# A nanobody on the helices and loop of a YlbF family regulator

The surface this nanobody covered was a stretch of helices and a short loop on a YlbF family regulator from Eubacterium cellulosolvens, with hydrophobic side chains lying among acidic ones. All structures and binding outcomes here came from computation, and none was measured in an experiment.

Target sequence: MDEVTVKLQELINAMKKSEDYVRYRELEAKLNNDPEMRQRIDQYRQRVFDMQQADRDLFEETDYVLHEFNTLLTEQTASDFLDAEGAVCRMIQRVVDAINREVDVKIPRV

Starting nanobody: QVQLVESGGGLVQAEGSLRLSCLVSGDILSRALAGWYRQAPGKQREFVARIFLYDNTGYADSVRGRFTISKDNSKKTLYLQMGSLQPEDTAVYYCRLGYRGSYWGQGTQVTVSS

Folding the sequences together gives this model.
């Protein structure tokens, strides 16, 4: 097993032990005991994902979605889960960005 | 009641840089659609940039590649990093938050001299 693979596994293990990831897993487990709320969260996440594919002003579309899901988004468990998921995604993105910045392959553009 | 306070505006020479900040009262920035608009004298307010869930970003074509929106949820602050500024970027810049309503800041003046 090469050195890069060994260090990658060490990084993955550290990420899984982070406070953000542990919190995310705890909240995920709590949601597994509430399948109706989990389904509504998944619907919300899908709507946001689809909406964010557009690279433009989203304020009117977002207002509609937030009204549709208002009851869900006021539930503490759902809100905490979405925050925790966001924190984990941000952690992953920081790692990816650092790799791309420091181990980049530059191809000249014309 | 959500309040937004912009800062960081000022006078800068062309090709210069500025960073705008928007302090958000309350702990809602992580869940909100957040963005920046600007209004030049005699013109309608126009969209500049937005950031939403999972830090997904979008930009007006006129600023893409020059401006970067970001946020720091722990500091309750939305940012707009503006680079390669041109006189056409002169405007009052407003932050906007979408979270069970639409909220606007008071605006901060950015003036780019040639």
């Amino acid at each position: 097993m090469d050195e890069v693979t060994v260090k990658l596994q060490e990084l993955i293990n550290a990420m899984k032990k982070s406070e953000d990831y542990v919190r995310y897993r705890e909240l995920e487990a709590k949601l597994n005991n509430d399948p109706e709320m989990r389904q509504r969260i998944d619907q919300y996440r899908q709507r946001v994902f689809d909406m964010q594919q557009a690279d433009r002003d989203l304020f009117e579309e977002t207002d509609y979605v937030l009204h549709e899901f208002n009851t869900l988004l006021t539930e503490q468990t759902a809100s905490d889960f979405l925050d925790a998921e966001g924190a984990v995604c941000r952690m992953i993105q920081r790692v990816v960005d650092a790799i791309n910045r420091e181990v980049d392959v530059k191809i000249p553009r014309v | 009641q959500v309040q937004l306070v912009e800062s960081g505006g000022g006078l800068v020479q062309a090709e210069g840089s500025l960073r705008l900040s928007c302090l958000v009262s309350g702990d809602i920035l992580s869940r909100a659609l957040a963005g920046w608009y600007r209004q030049a004298p005699g013109k309608q307010r126009e969209f500049v940039a937005r950031i939403f869930l999972y830090d997904n970003t979008g930009y007006a074509d006129s600023v893409r590649g020059r401006f970067t929106i970001s946020k720091d949820n722990s500091k309750k602050t939305l940012y707009l990093q503006m680079g390669s500024l041109q006189p056409e970027d002169t405007a009052v810049y407003y932050c906007r938050l979408g979270y069970r309503g639409s909220y606007w800041g008071q605006g901060t003046q950015v003036t780019v001299s040639s």

Residues are numbered sequentially along each chain, not by an antibody scheme. The target's loop ran from Ala54 to Leu58, with Val48, Met51 and Gln52 in the helix before it and Phe59, Thr62 and Asp63 in the helix after. Asp83, Glu85, Cys89 and Arg90 offered more helical surface. Each candidate was made from the working design, the best so far, and compared with it.

## The helical face under CDR1 and CDR2

The first candidate, R31K + L33R, was expected to be a weaker binder than the start. The binder's Arg31 had formed a salt bridge with target Asp83 and a hydrogen bond with Ser79, while its Leu33 lay against target Leu58, Phe59 and Thr62. No reliable complex emerged after the edits. Putting a charge on that largely hydrophobic patch may have been costly, though the lysine could have contributed.

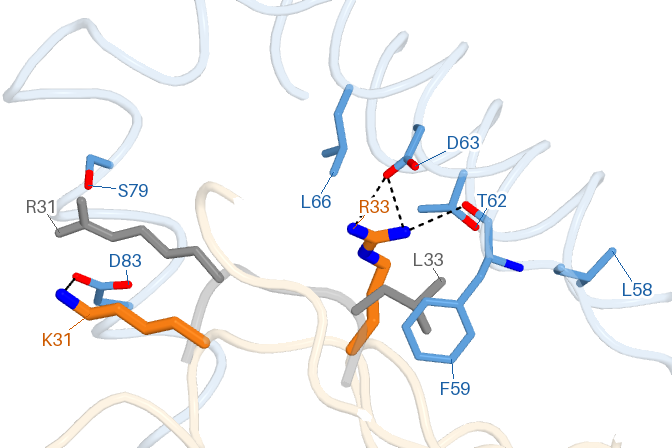
L33R and R31K near target Leu58, Phe59, Thr62, Ser79 and Asp83, with old side chains in gray, new ones in orange and target residues in blue. These views use one predicted model apiece and draw its polar contacts as dashes; a bond that most other predictions lack is treated as absent in the text.

Y54N + G58Y gave a far weaker predicted binder. The nanobody's Tyr54 had hydrogen-bonded to target Glu85 and rested against Cys89, and its Gly58 only grazed target Asp55. The binding mode became uncertain, so either the lost ring or the added bulk could have been responsible.

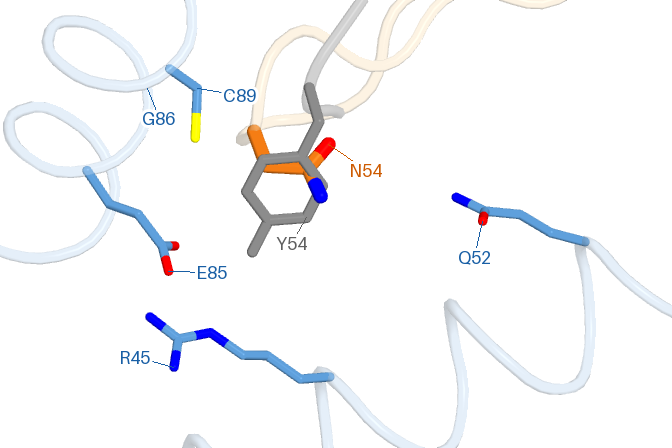
Y54N with target Arg45, Glu85, Gly86 and Cys89.

With F52N alone, the design was expected to be a much weaker binder. Its Phe52 had nestled among target Val48, Met51, Gln52 and Thr62, and with asparagine there the nanobody could not be placed with confidence. A small polar amide was probably a poor substitute for a broad hydrophobic ring.

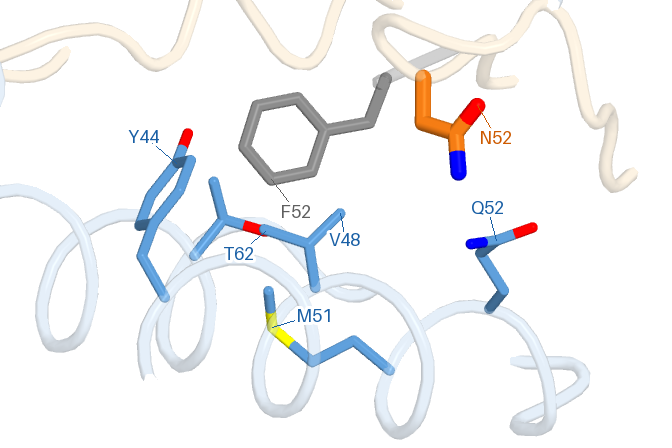
F52N among target Tyr44, Val48, Met51, Gln52 and Thr62.

L33I + D55S also made for a far weaker binder in the prediction, with no dependable arrangement of the chains. Isoleucine is as hydrophobic as leucine but branches nearer the backbone, which may have spoiled the fit against target Leu58, Phe59 and Thr62. Serine, meanwhile, replaced the binder's Asp55, which had leaned on target Arg90.

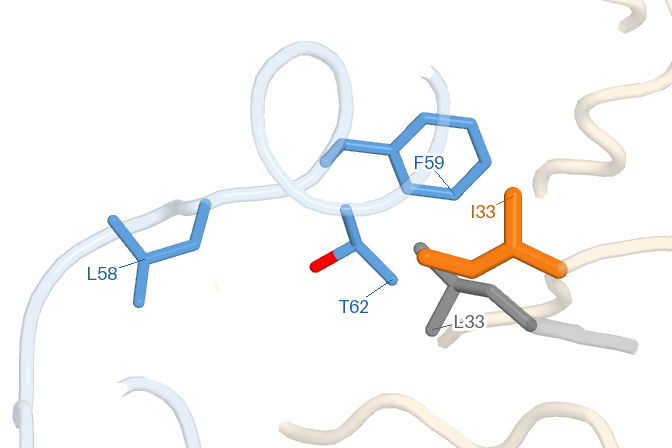
L33I against target Leu58, Phe59 and Thr62.

A much weaker binder was expected from L33V + G35S. Valine shortened the side chain facing the same patch, and serine added one where the binder's Gly35 had just brushed target Phe59. Lost reach and crowding were both plausible, but the complex was too uncertain to tell.

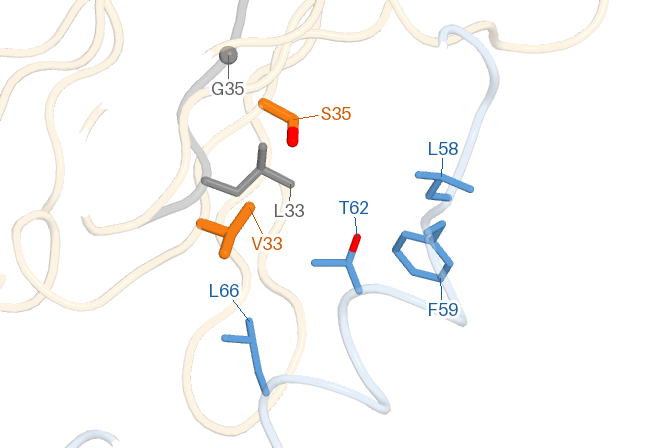
L33V and G35S near target Leu58, Phe59, Thr62 and Leu66.

## The margins of the site

The candidate G58D + G98R came out as a far weaker predicted binder. Both glycines had made only glancing contact, binder Gly58 with target Asp55 and binder Gly98 with target Phe59 and Leu66. No trustworthy placement was found. Repulsion between aspartates or the bulk of arginine might have been the cause.

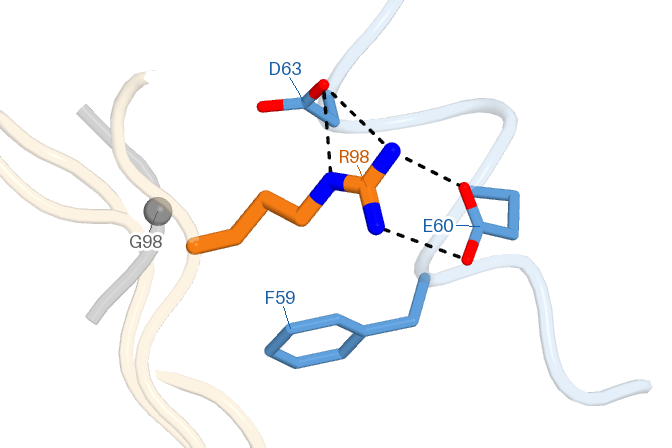
G98R near target Phe59, Glu60 and Asp63.

S30N + R100V was expected to be a stronger binder and became the working design. The binder's Ser30 had hydrogen-bonded to target Asp83, and the longer asparagine reached Arg90 as well. In CDR3, Val100 gave up the arginine's hydrogen bond to the target's Leu73 backbone but still touched Thr74. Elsewhere, binder Arg96 gained a salt bridge with target Asp63, and binder Tyr54 a hydrogen bond with target Arg45. Neither edit could be credited alone.

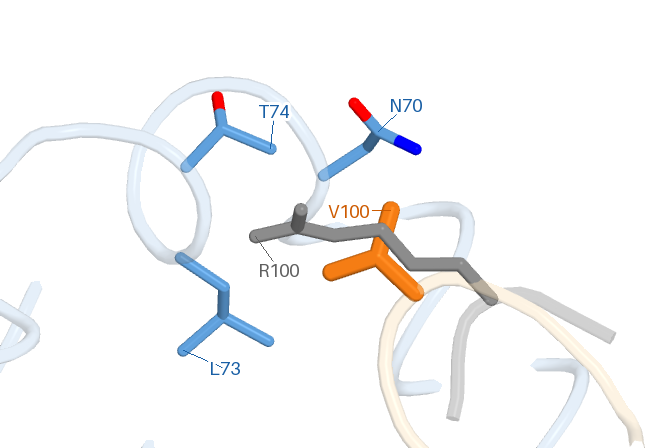
R100V beside target Asn70, Leu73 and Thr74.

Next came Y99T, predicted to be a weaker binder. The nanobody's Tyr99 had lain against target Leu73 and hydrogen-bonded to its backbone, whereas threonine merely skimmed Asp63 and Leu66. The salt bridge from binder Arg96 to target Asp63 disappeared too, suggesting that the tyrosine helped position CDR3 in this design.

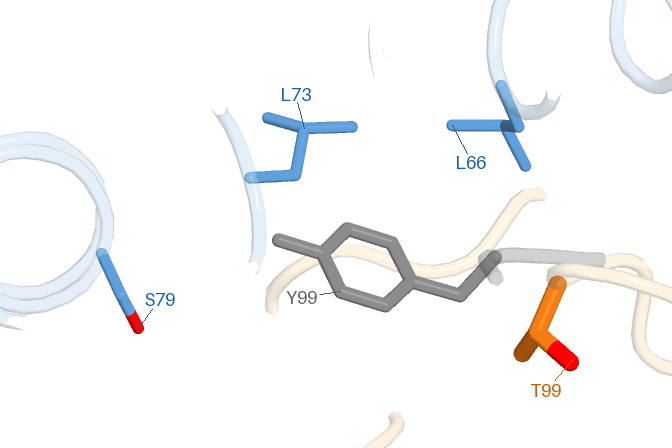
Y99T with target Leu66, Leu73 and Ser79.

## CDR2 and the surface around the target's loop

F52H + Y99F was expected to be a much weaker binder, and its position on the target was unresolved. Histidine kept a ring at binder position 52 but offered a smaller, more polar one to target Val48, Gln52 and Thr62. Phenylalanine removed the hydroxyl from binder Tyr99, which had bonded to the target's Leu73 backbone. Either change could have mattered.

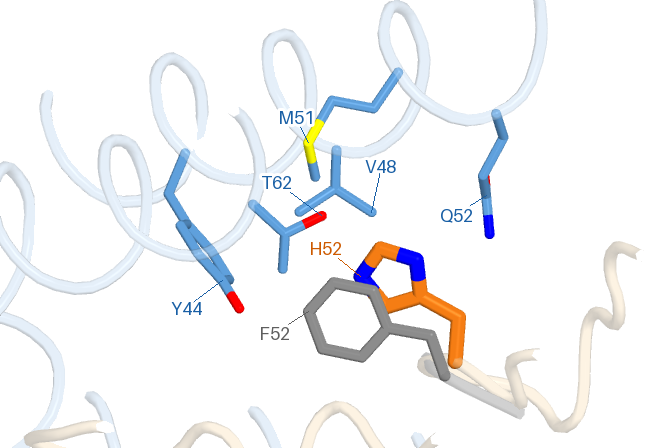
F52H among target Tyr44, Val48, Met51, Gln52 and Thr62.

The prediction for R50Y + R96L was a far weaker binder, again without a credible complex. Binder Arg50 had hydrogen-bonded to the target's loop backbone at Ala54 and Arg56, and binder Arg96 had paired with target Asp63 while lying on Phe59. Neither replacement carried a positive charge, which probably suited this acidic region poorly.

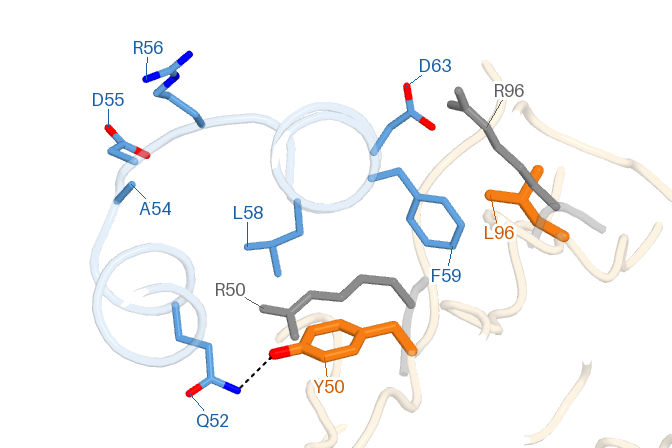
R50Y and R96L near target Ala54, Arg56, Leu58, Phe59 and Asp63.

L53S + N56L likewise yielded a much weaker expected binder. Ser53 kept the binder's backbone hydrogen bond to target Gln52 but lost the leucine's contact with Tyr44 and Val48. Binder Leu56 touched target Gln52 as the asparagine had. The lost hydrophobic cover was a likely contributor, although CDR3 also let go of several contacts, including the Asp63 salt bridge.

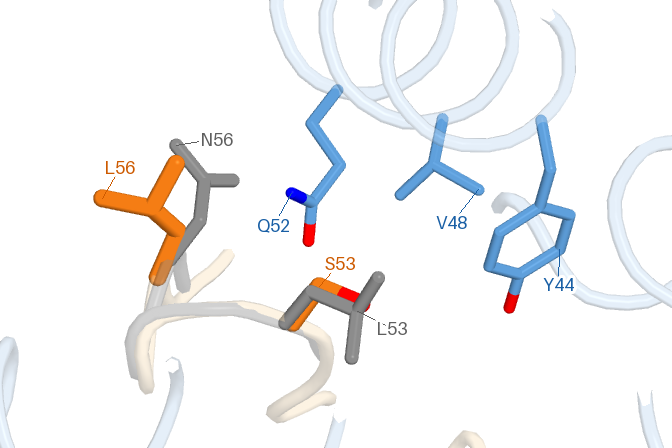
L53S and N56L with target Tyr44, Val48 and Gln52.

Combining F52N + Y54L produced a far weaker binder by prediction, one that could not be reliably positioned. It removed the ring lying on target Val48 and Thr62, along with the tyrosine that hydrogen-bonded to target Arg45 and Glu85. F52N had already been damaging alone, so little could be learned about the leucine.

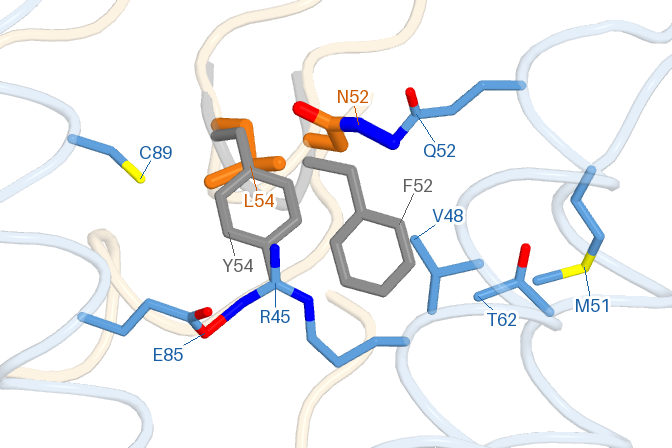
F52N and Y54L with target Arg45, Val48, Thr62, Glu85 and Cys89.

Y54V by itself was expected to be a weaker binder. Valine still touched target Cys89 but could not make the hydrogen bonds to Arg45 and Glu85, and in CDR1 binder Asn30 lost its bond to target Arg90. The tyrosine's reach and hydroxyl both appeared useful here.

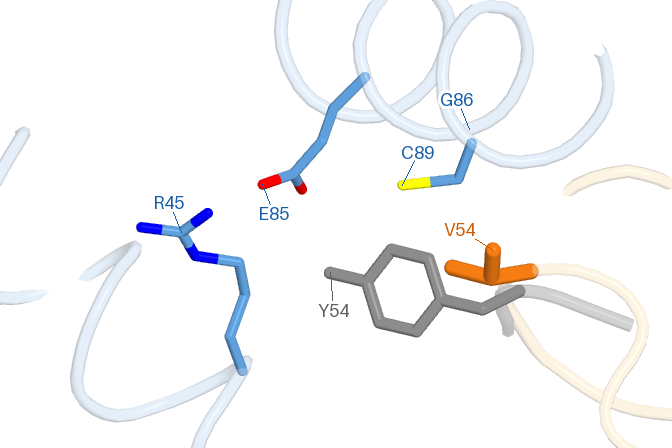
Y54V near target Arg45, Glu85, Gly86 and Cys89.

## The span from Val48 to Asp63

For L53W + G98S the expectation was a stronger binder, and both edits were carried forward. The binder's Leu53 had touched target Tyr44 and Val48. The larger tryptophan spanned Val48 and Thr62, and its backbone hydrogen bond went to Arg90 instead of Gln52. Binder Ser98 added a hydrogen bond to target Asp63 where glycine had offered no side chain, and binder Asn30 left target Asp83 to settle against Arg90. Both the broad ring and the small hydrogen-bond donor may have helped.

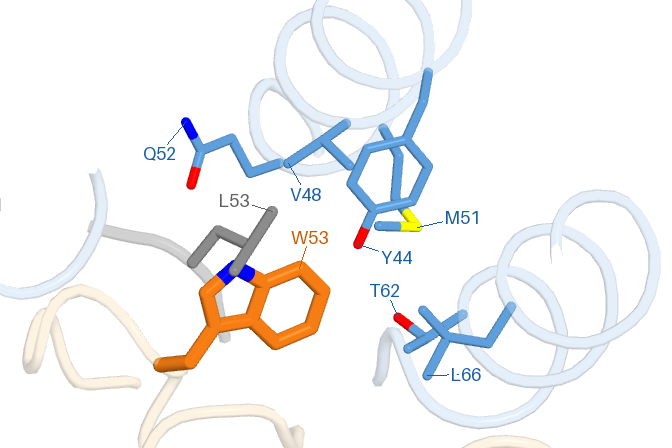
L53W among target Tyr44, Val48, Met51, Gln52, Thr62 and Leu66.

R31Y + W53A was predicted to be a far weaker binder. The nanobody's Tyr31 touched target Asp83 but made neither the arginine's salt bridge with it nor the hydrogen bond to Ser79. Binder Ala53 lost the contact with target Val48 and Thr62, and its backbone bond returned to Gln52. A charge pair and a hydrophobic contact went together, so the cost could not be apportioned.

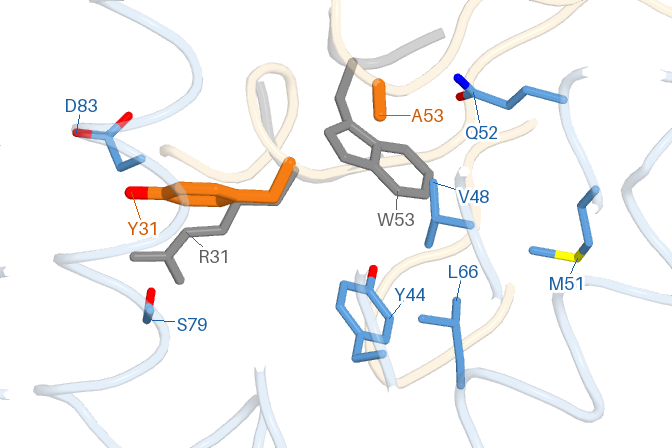
W53A and R31Y with target Val48, Met51, Gln52, Ser79 and Asp83.

The single edit L33Y gave what was expected to be a much weaker binder. Tyrosine kept the leucine's contacts with target Leu58, Phe59 and Thr62, and even added hydrogen bonds to Asp57 and the nearby backbone. However, binder Tyr37 and Arg50 both lost touch with target Phe59. The larger ring may have displaced its neighbors, a cost that extra hydrogen bonds apparently did not repay.

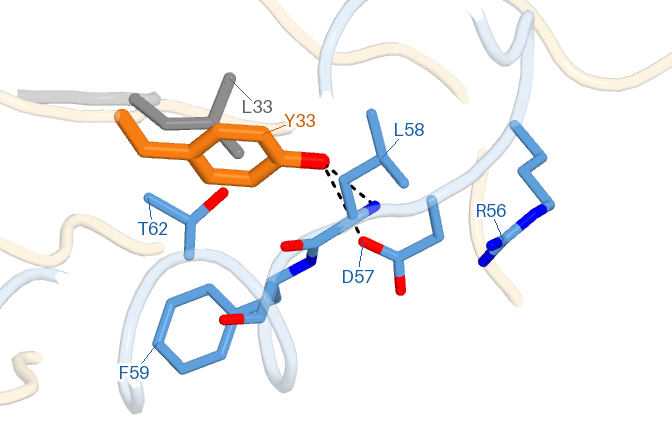
L33Y beside target Arg56, Asp57, Leu58, Phe59 and Thr62.

## CDR3 near Leu66 and Asn70

N56S + V100R led to a far weaker predicted binder. Binder Asn56 and Val100 had been only lightly engaged by this stage. Serine stayed at the fringe of target Gln52, while arginine restored the hydrogen bond to the target's Leu73 backbone. Farther away, binder Asn30, Trp53 and Asp55 each lost an interaction with target Arg90, hinting that the whole nanobody had shifted.

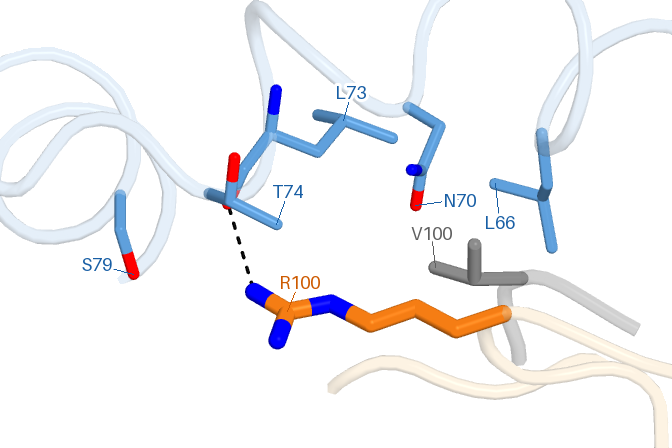
V100R near target Leu66, Asn70, Leu73 and Thr74.

Y99T, tried on the current working design, was expected to be a stronger binder and was kept. Here the binder's Tyr99 no longer held target Leu73 and only brushed Leu66, as did the threonine. Binder Ser98 gained contact with target Phe59, and binder Arg50 a hydrogen bond to the target's Arg56 backbone. The edited residue's own contacts did not explain the gain, but the tyrosine now had little to lose, which may be why the earlier outcome reversed.

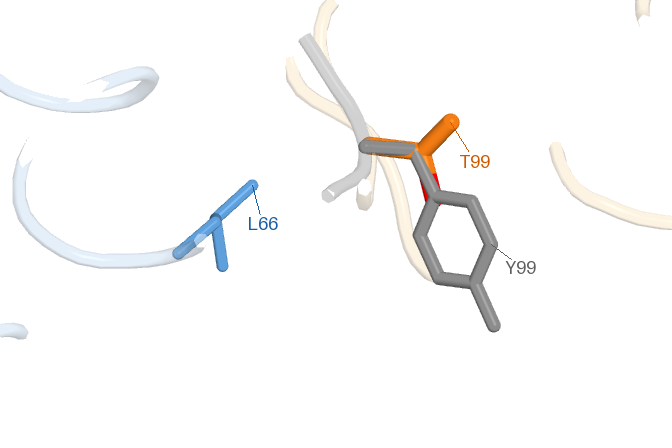
Y99T beside target Leu66.

## What this surface wants from a binder

That last candidate was the best overall, carrying S30N + L53W + G98S + Y99T + R100V. It was expected to be a far stronger binder than the start, and its interface was predicted with confidence.

Final nanobody: QVQLVESGGGLVQAEGSLRLSCLVSGDILNRALAGWYRQAPGKQREFVARIFWYDNTGYADSVRGRFTISKDNSKKTLYLQMGSLQPEDTAVYYCRLSTVGSYWGQGTQVTVSS

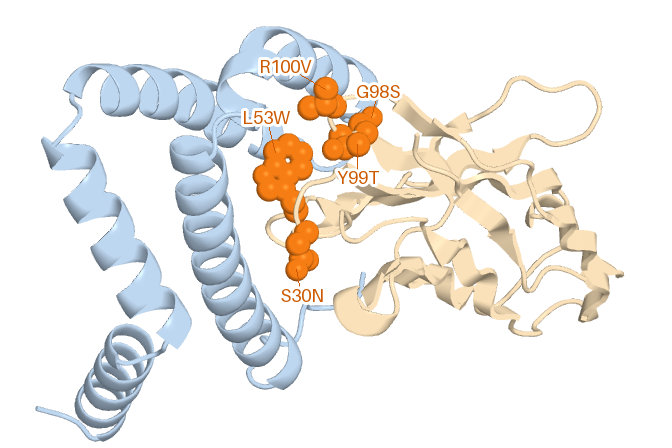
The whole final complex, with the target in pale blue, the binder in pale orange and side chains that differ from the start as orange spheres.

The predictions favored a hydrophobic center, with binder Leu33 on target Leu58, Phe59 and Thr62, and binder Phe52, Trp53 and Tyr54 around target Val48. Polar partners surrounded it: binder Arg31 for target Asp83, binder Arg50 and framework Tyr37 for the target's loop, and binder Arg96 and Ser98 for target Asp63. Binder Asn30, Asp55 and the Trp53 backbone met target Arg90.

The clearest things to avoid, each shown by a single edit, were a bulky tyrosine at binder position 33, a small polar residue at 52 and a short side chain at 54. Paired edits also argued against shrinking position 53 or replacing the arginines at 31, 50 and 96. The best design had compact residues at 99 and 100, but threonine at 99 was favored only once the tyrosine there had lost its hold on the target.